Target: DUF1569 domain-containing protein from Crocinitomicaceae.

Target sequence: MPFIQPDLETFLHYLNKLDASTKPLWGKMNAQRMVEHLSDVIYMSTGTEQFELLIPEEKVEKAKAWLASDKPMPKEFNVPFAPEEYTLRNEELELAVDEFVDAWLVYEEYYASNPGKENLHPFYGYLNKVEWDRIHSKHFTHHFEQFGLM

Starting minibinder sequence: GAYEELRRIFEQLKEDIREILENHDSPKAVFVLVNKAAMKRYAQFFKVSEENGVLDEELDELIWQVFVILPGFFFSPDINLKALLREWLKK

In silico complex, binder last:
Amino acid sequence: MPFIQPDLETFLHYLNKLDASTKPLWGKMNAQRMVEHLSDVIYMSTGTEQFELLIPEEKVEKAKAWLASDKPMPKEFNVPFAPEEYTLRNEELELAVDEFVDAWLVYEEYYASNPGKENLHPFYGYLNKVEWDRIHSKHFTHHFEQFGLM
Amino acid sequence: GAYEELRRIFEQLKEDIREILENHDSPKAVFVLVNKAAMKRYAQFFKVSEENGVLDEELDELIWQVFVILPGFFFSPDINLKALLREWLKK
């Protein structure tokens, strides 16, 4: 399954179809929470927060093989439960999208200024920019599909 | 034998997870505790496999499924983690 190209023009093409009332096709996340979640994952890729590895070290190679594959992120099971409460940090969706754009620009500049830098992903080990781009491509594709944008 | 030890470790992991689900309601607490239990039991499992030259691919894959469930929650935090783990416990 093809994943979106990891660039702002492509992201904004899809996000321009999103408004605050857009409902997900599965799951319980609202539109603004989804966008803020995407920014959170971008922040991980720039090392703003340090994580520890959450899978066995012996399994990192297997996890990276999945990342390199064409397998998509799994969709939510049909479960009736509400998600745990969360607090939105932006006043409105447009501001959340502004934050997302800023986060991506910082991410691009970070790796442009630090070629070859690796940052730890709790489930995939130390990743370079190419590997982080693939995570973002899979992750953003999953959520854009979740909200009917693709 | 070594195979029996591998099965025993797997069953201990299932019991660890049952206890966690019985005693904790918060998905975040469940995430942290299940990860710690799975890491501990996989380390035991891997050591027995290496020391005895035994491969049990079915049990290894079943334990790995716990680590697939956890990143699923990380990427889609609206997943019902406890429900997924309860389904896994039926293995």

All structures and changes in binding described here are computed predictions, not measurements.

## Round 1: p.Phe46Arg

With p.Phe46Arg, in helix 2 of the binder, predicted affinity rises over that of the starting design. Phe46 rests against target Glu58 but cannot complement its charge. Arginine keeps that packing and adds a salt bridge, which probably explains the gain, although binder Ile79 also picks up a contact with target Phe77. The mutation is carried forward.

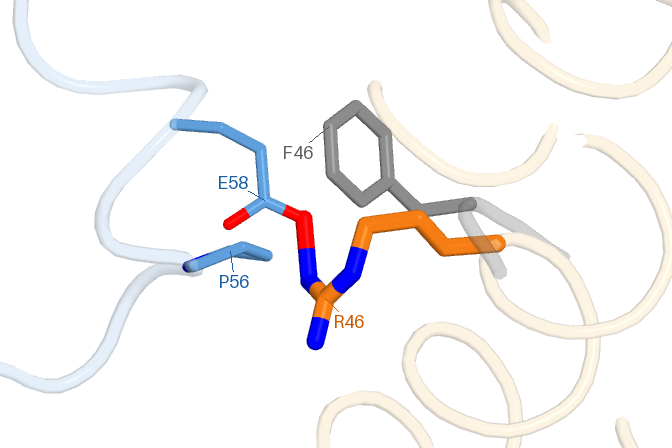
The p.Phe46Arg site, with the old side chain in gray, the new one in orange, and target Pro56 and Glu58 in blue. Throughout, dashed lines are the polar contacts of just the one model drawn; some don't hold up in repeat predictions, and the text doesn't count them.

## Round 2: p.Met39Trp

Predicted affinity falls sharply when p.Met39Trp is introduced into helix 2 of the best design so far. Met39 lies against target Ile55 and Pro56. The variant cannot be placed reliably on the target, so its contacts are unknown, but a rigid indole may be too bulky for a site that accommodates flexible methionine. Met39 stays.

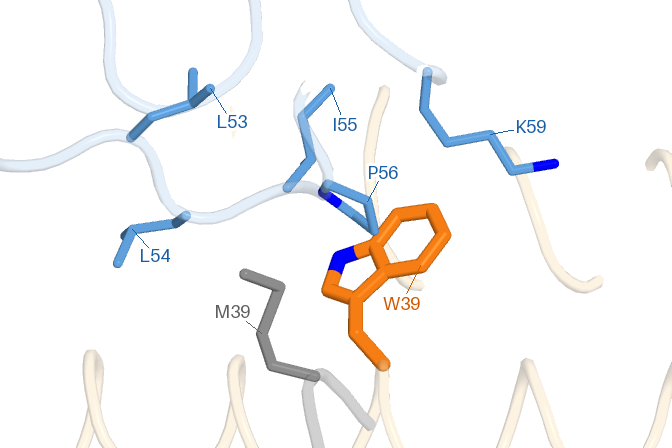
Binder p.Met39Trp beside target Leu53, Leu54, Ile55, Pro56 and Lys59.

## Round 3: p.Phe67Met

The helix 3 mutation p.Phe67Met causes a large fall in predicted affinity. Phenylalanine covers target Ile55 and Pro56, whereas methionine reaches only Pro56. Hydrophobic character alone seems insufficient here, and the broad ring may be needed to span the patch. The mutation is dropped.

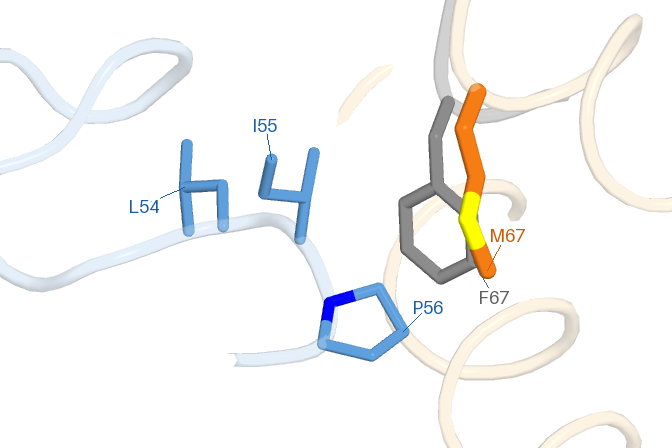
Binder p.Phe67Met with target Leu54, Ile55 and Pro56.

## Round 4: p.Met39Asn

Back in helix 2, p.Met39Asn lowers predicted affinity and is discarded. Methionine's packing against target Ile55 and Pro56 gives way to glancing contact with these residues and Leu54, and binder Phe74 loses target Pro122. Since short, polar asparagine and bulky tryptophan both do worse, the site appears to suit a nonpolar side chain of intermediate size.

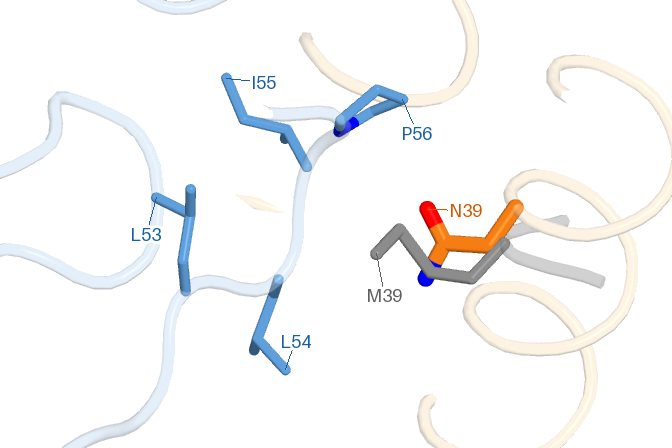
Binder p.Met39Asn and the target stretch from Leu53 to Pro56.

## Round 5: p.Ile79Met

Predicted affinity is essentially unchanged by p.Ile79Met, in the binder loop between helices 3 and 4. Isoleucine contacts target Phe77, while methionine only grazes target Phe81. Nearby, binder Ser76 gains a hydrogen bond to target His142. Either these changes offset each other or the Phe77 contact contributes little. Ile79 is retained.

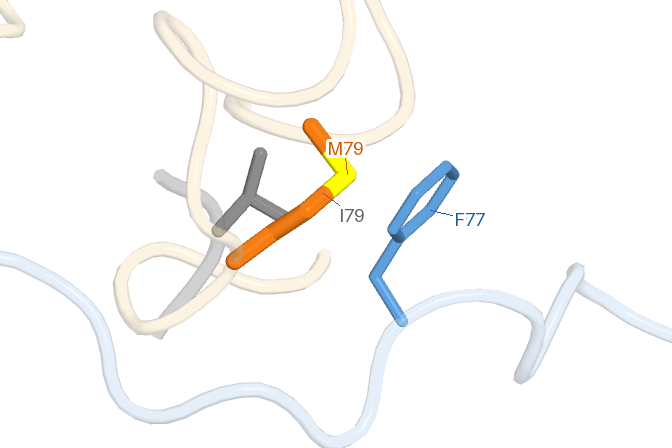
Binder p.Ile79Met shown with target Phe77.

## Round 6: p.Asn80Leu

In the same loop, p.Asn80Leu makes predicted affinity fall steeply. Asn80 sits against target Phe81, and the variant yields no dependable model of the complex. Leucine might seem a good partner for an aromatic ring, but asparagine can support loop conformations that leucine adopts less readily, which is one possible reason for the loss. The mutation is not kept.

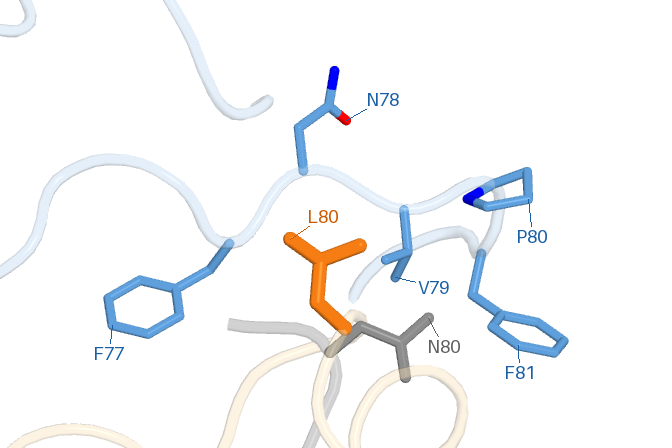
The p.Asn80Leu variant laid onto the earlier design's pose, with target Phe77 through Phe81.

## Round 7: p.Phe67Leu

A large fall in predicted affinity follows p.Phe67Leu in helix 3. Like methionine, leucine keeps target Pro56 but loses Ile55. Farther away, binder Phe75 loses target Ile135 and binder Ile79 loses target Phe77. The shared loss of Ile55 suggests that these aliphatic side chains cannot match the reach and flat surface of Phe67, which remains in place.

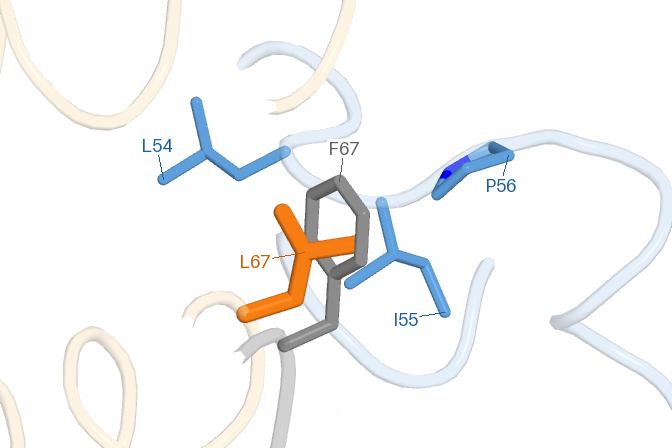
Binder p.Phe67Leu beside target Leu54, Ile55 and Pro56.

## Round 8: p.Glu61Phe

With p.Glu61Phe in helix 3, predicted affinity falls far below that of the best design so far. Binder Glu61 forms a salt bridge with target Lys62, which phenylalanine cannot do. The variant's placement is too uncertain to show whether the lost charge or the added ring is responsible. The binder keeps its glutamate.

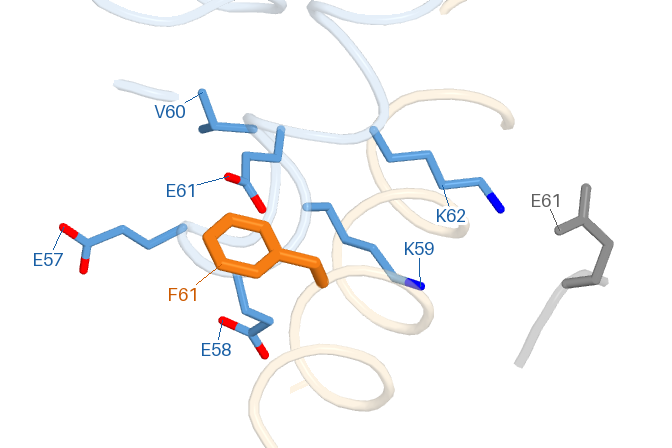
The binder's p.Glu61Phe variant overlaid on the earlier design's pose, with target Glu57 through Lys62.

## Round 9: p.Ile79Leu

The loop mutation p.Ile79Leu leaves predicted affinity about level. The side chain trades its contact with target Phe77 for one with target Glu76. Together with the methionine result, this suggests that position 79 tolerates different nonpolar shapes and depends on no particular partner. The mutation is not adopted.

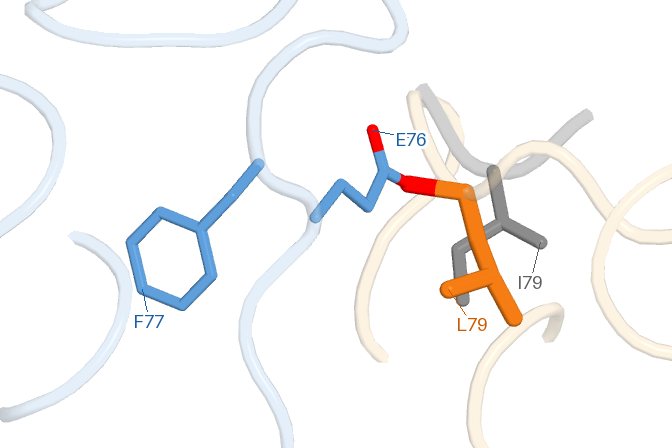
Binder p.Ile79Leu with target Glu76 and Phe77.

## Round 10: p.Gly72Arg

Predicted affinity rises with p.Gly72Arg in helix 3. Glycine makes no consistent contact with the target, whereas arginine extends to target Pro74 and forms a salt bridge with target Glu76.

The surrounding contacts also shift. Binder Ser76 gains a hydrogen bond to target His142, binder Ile79 moves from target Phe77 to Glu76, and binder Asn80 meets target Pro80. Meanwhile, binder Phe74 loses target Pro122, and binder Asp78 loses its hydrogen bond to target Gln146. The new charge pair is a likely source of the gain, and replacing glycine may also steady the helix. Arg72 joins Arg46 in the best design so far.

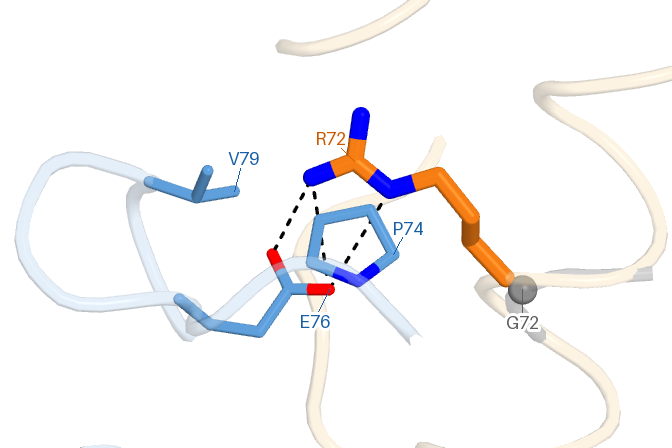
Binder p.Gly72Arg with target Pro74, Glu76 and Val79.

## Round 11: p.Asn80Leu

When p.Asn80Leu is repeated with Arg72 present, predicted affinity again falls sharply. The loop asparagine now lies against target Pro80 as well as Phe81, and the leucine variant again has no trustworthy bound arrangement. The same result in both backgrounds points to a local requirement, perhaps for asparagine's polarity or backbone preferences. Asn80 stays.

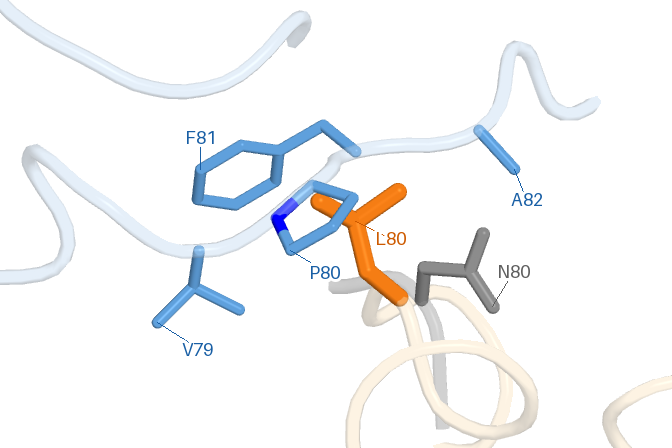
The p.Asn80Leu variant superimposed on the earlier design's pose, with target Val79, Pro80, Phe81 and Ala82.

## Round 12: p.Ser76Asn

At the start of the binder loop, p.Ser76Asn brings a fall in predicted affinity. Serine hydrogen-bonds to target His142, but asparagine only brushes that residue and target His37, Glu76 and His143. The larger amide probably cannot reproduce the geometry of the small hydroxyl. A new contact between binder Asp78 and target Lys28 does not make up the difference, and Ser76 is kept.

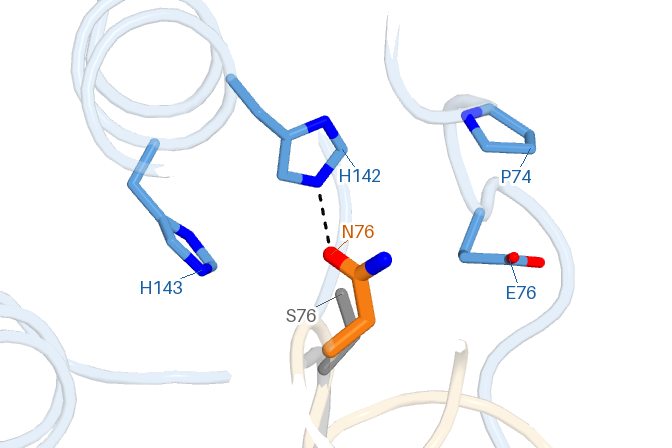
Binder p.Ser76Asn among target Pro74, Glu76, His142 and His143.

## Round 13: p.Trp64Asp

Predicted affinity holds steady after p.Trp64Asp in helix 3. Tryptophan's packing across target Ile55, Lys59, Lys62 and Ala63 is replaced by a salt bridge to Lys59. Binder Asp60 and Glu61 lose their bridges to target Lys59 and Lys62, binder Arg72 loses target Pro74, and binder Met39 gains target Leu54.

The contacts do not readily explain why so much change costs so little, although an acid suits this lysine-rich surface. The result also suggests that the lost salt bridge alone does not account for round 8. Trp64 is retained.

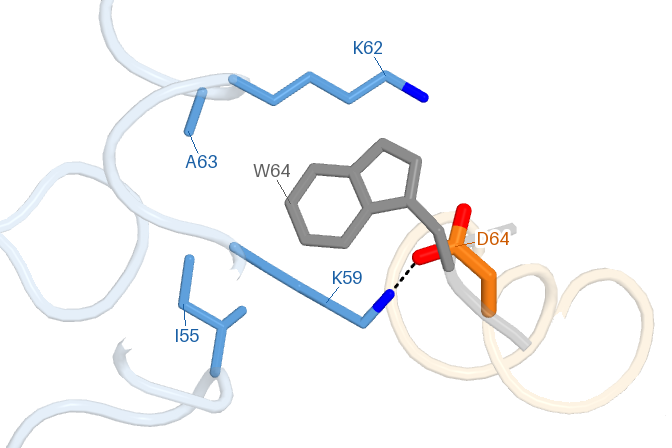
Binder p.Trp64Asp with target Ile55, Lys59, Lys62 and Ala63.

## Round 14: p.Pro77Asn

With the loop mutation p.Pro77Asn, predicted affinity falls. Proline fits against target Met29 and His37, while asparagine merely skims target Arg33 and Glu84. Binder Phe75 also loses its packing against target Met73 and its backbone hydrogen bonds to target His139 and His143.

New contacts from binder Phe74 to target Pro122 and from binder Asn80 to target Val79 do not compensate. Proline's rigidity plausibly holds the neighboring backbone in position against the histidines, and the mutation is discarded.

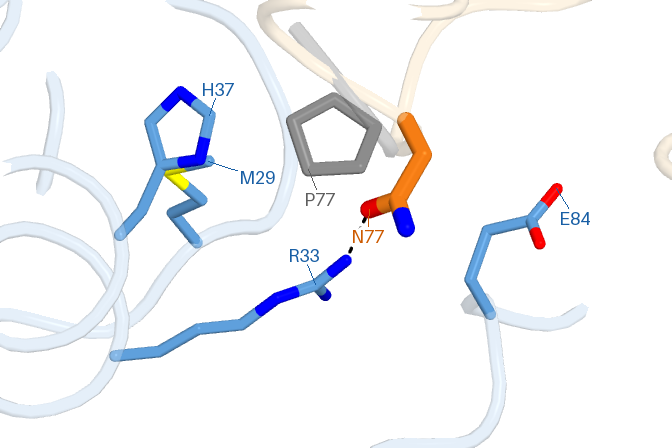
Binder p.Pro77Asn with target Met29, Arg33, His37 and Glu84.

## Round 15: p.Leu84Ile

In helix 4, p.Leu84Ile has no appreciable effect on predicted affinity. Leu84 has no persistent target contact in the best design so far, and isoleucine gains one with target Val79. This apparently peripheral contact seems to add little, and the mutation is not carried forward.

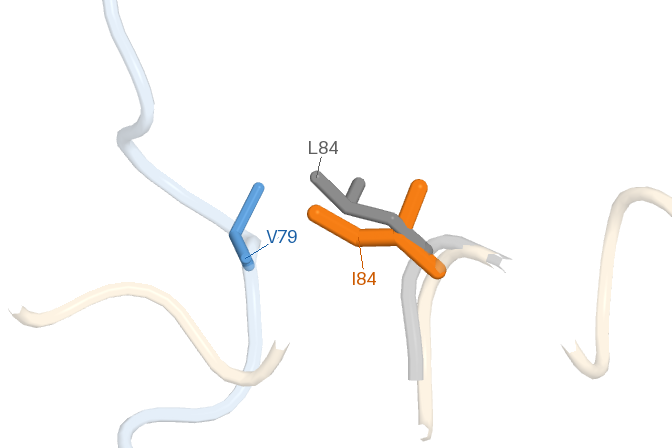
Binder p.Leu84Ile next to target Val79.

## Round 16: p.Pro71Met

The helix 3 mutation p.Pro71Met raises predicted affinity. Proline contacts target Phe123, and the longer methionine reaches Tyr124 as well. Binder Phe67 gains target Leu54, while binder Arg72 loses target Pro74. Fuller coverage of the aromatic patch may explain the rise, as may the removal of a proline from a helix. Met71 is carried forward with Arg46 and Arg72.

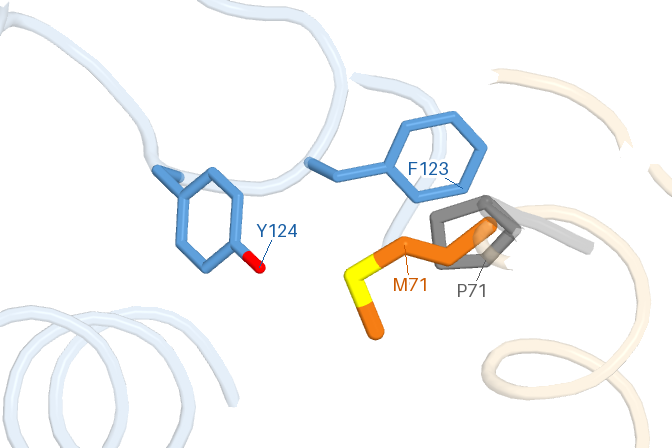
Binder p.Pro71Met with target Phe123 and Tyr124.

## Round 17: p.Asp60Lys

Predicted affinity stays about the same with p.Asp60Lys, a charge reversal in helix 3. A salt bridge to target Lys59 becomes a close approach of like charges. Binder Glu61 and Trp64 both lose target Lys62, and binder Met71 loses target Tyr124.

In return, binder Tyr42 hydrogen-bonds to target Glu58, and binder Pro77 and Leu84 meet target Met29 and Pro80, respectively. These gains may balance the losses, or the flexible lysines may ease their repulsion by turning toward solvent. Asp60 stays.

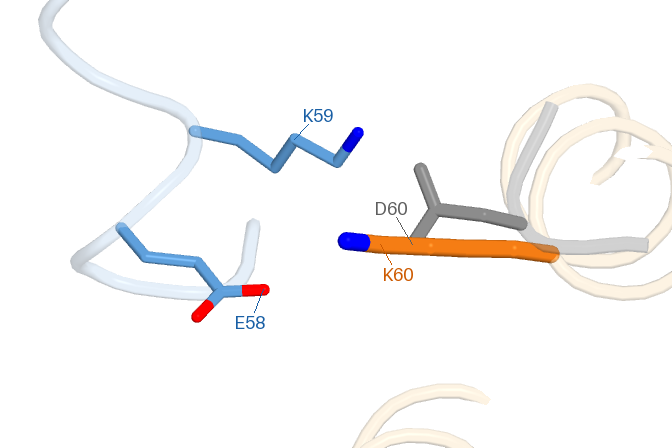
Binder p.Asp60Lys near target Glu58 and Lys59.

## Round 18: p.Leu70Ile

After p.Leu70Ile in helix 3, predicted affinity is effectively unchanged. Either isomer lies against target Phe123, which probably accounts for the tolerance. Binder Pro77 gains target Met29 and Glu84, and binder Leu84 gains target Pro80. Binder Phe31 loses target Phe123, and binder Arg46 loses its packing and salt bridge with target Glu58, a caution against giving that bridge too much weight. Leu70 is retained.

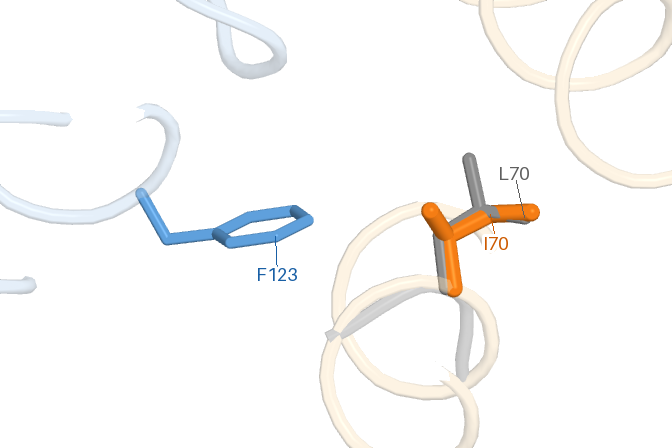
Binder p.Leu70Ile beside target Phe123.

## Final design

The best design overall carries p.Phe46Arg + p.Pro71Met + p.Gly72Arg. Its predicted affinity is far above that of the starting design, and its interface is modelled with confidence.

Final sequence: GAYEELRRIFEQLKEDIREILENHDSPKAVFVLVNKAAMKRYAQFRKVSEENGVLDEELDELIWQVFVILMRFFFSPDINLKALLREWLKK

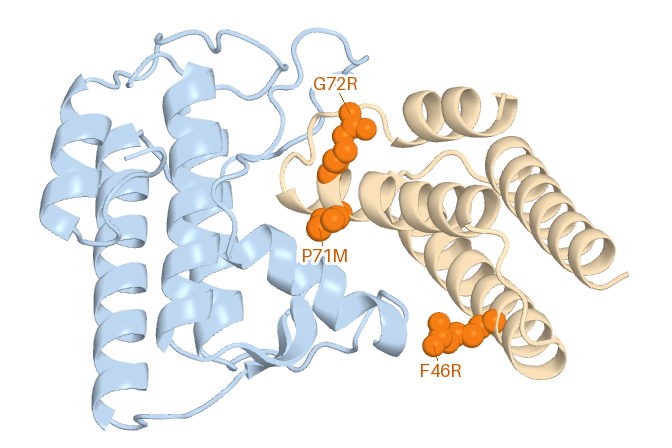
The whole final complex, with the target in pale blue, the binder in pale orange, and the side chains from p.Phe46Arg + p.Pro71Met + p.Gly72Arg as orange spheres.

## What the predictions favor

The predictions favor closely fitted nonpolar side chains over the target stretch from Leu54 to Pro56, with an aromatic ring at binder position 67 and flexible methionine at 39. Around target Phe123 and Tyr124, they prefer methionine to proline at binder position 71 and accept leucine or isoleucine at 70. Binder Phe31, Phe74 and Phe75 also line this region, but their importance is untested by mutation.

Near the target's histidines, the favored binder loop has a small hydroxyl at 76 and proline at 77, which appears to support the backbone hydrogen bonds of Phe75. Farther along, asparagine is preferred at 80, against target Pro80 and Phe81. Arginines at binder positions 46 and 72, facing target Glu58 and Glu76, each raise predicted affinity, and glutamate is favored at 61, opposite target Lys62. Binder positions 60, 64, 79 and 84 tolerate the substitutions tried, without predicted benefit.

The changes to avoid in the binder, according to these predictions, are a very bulky or short polar residue at 39, an aliphatic replacement for Phe67, phenylalanine at 61, asparagine at 76 or 77, and leucine at 80.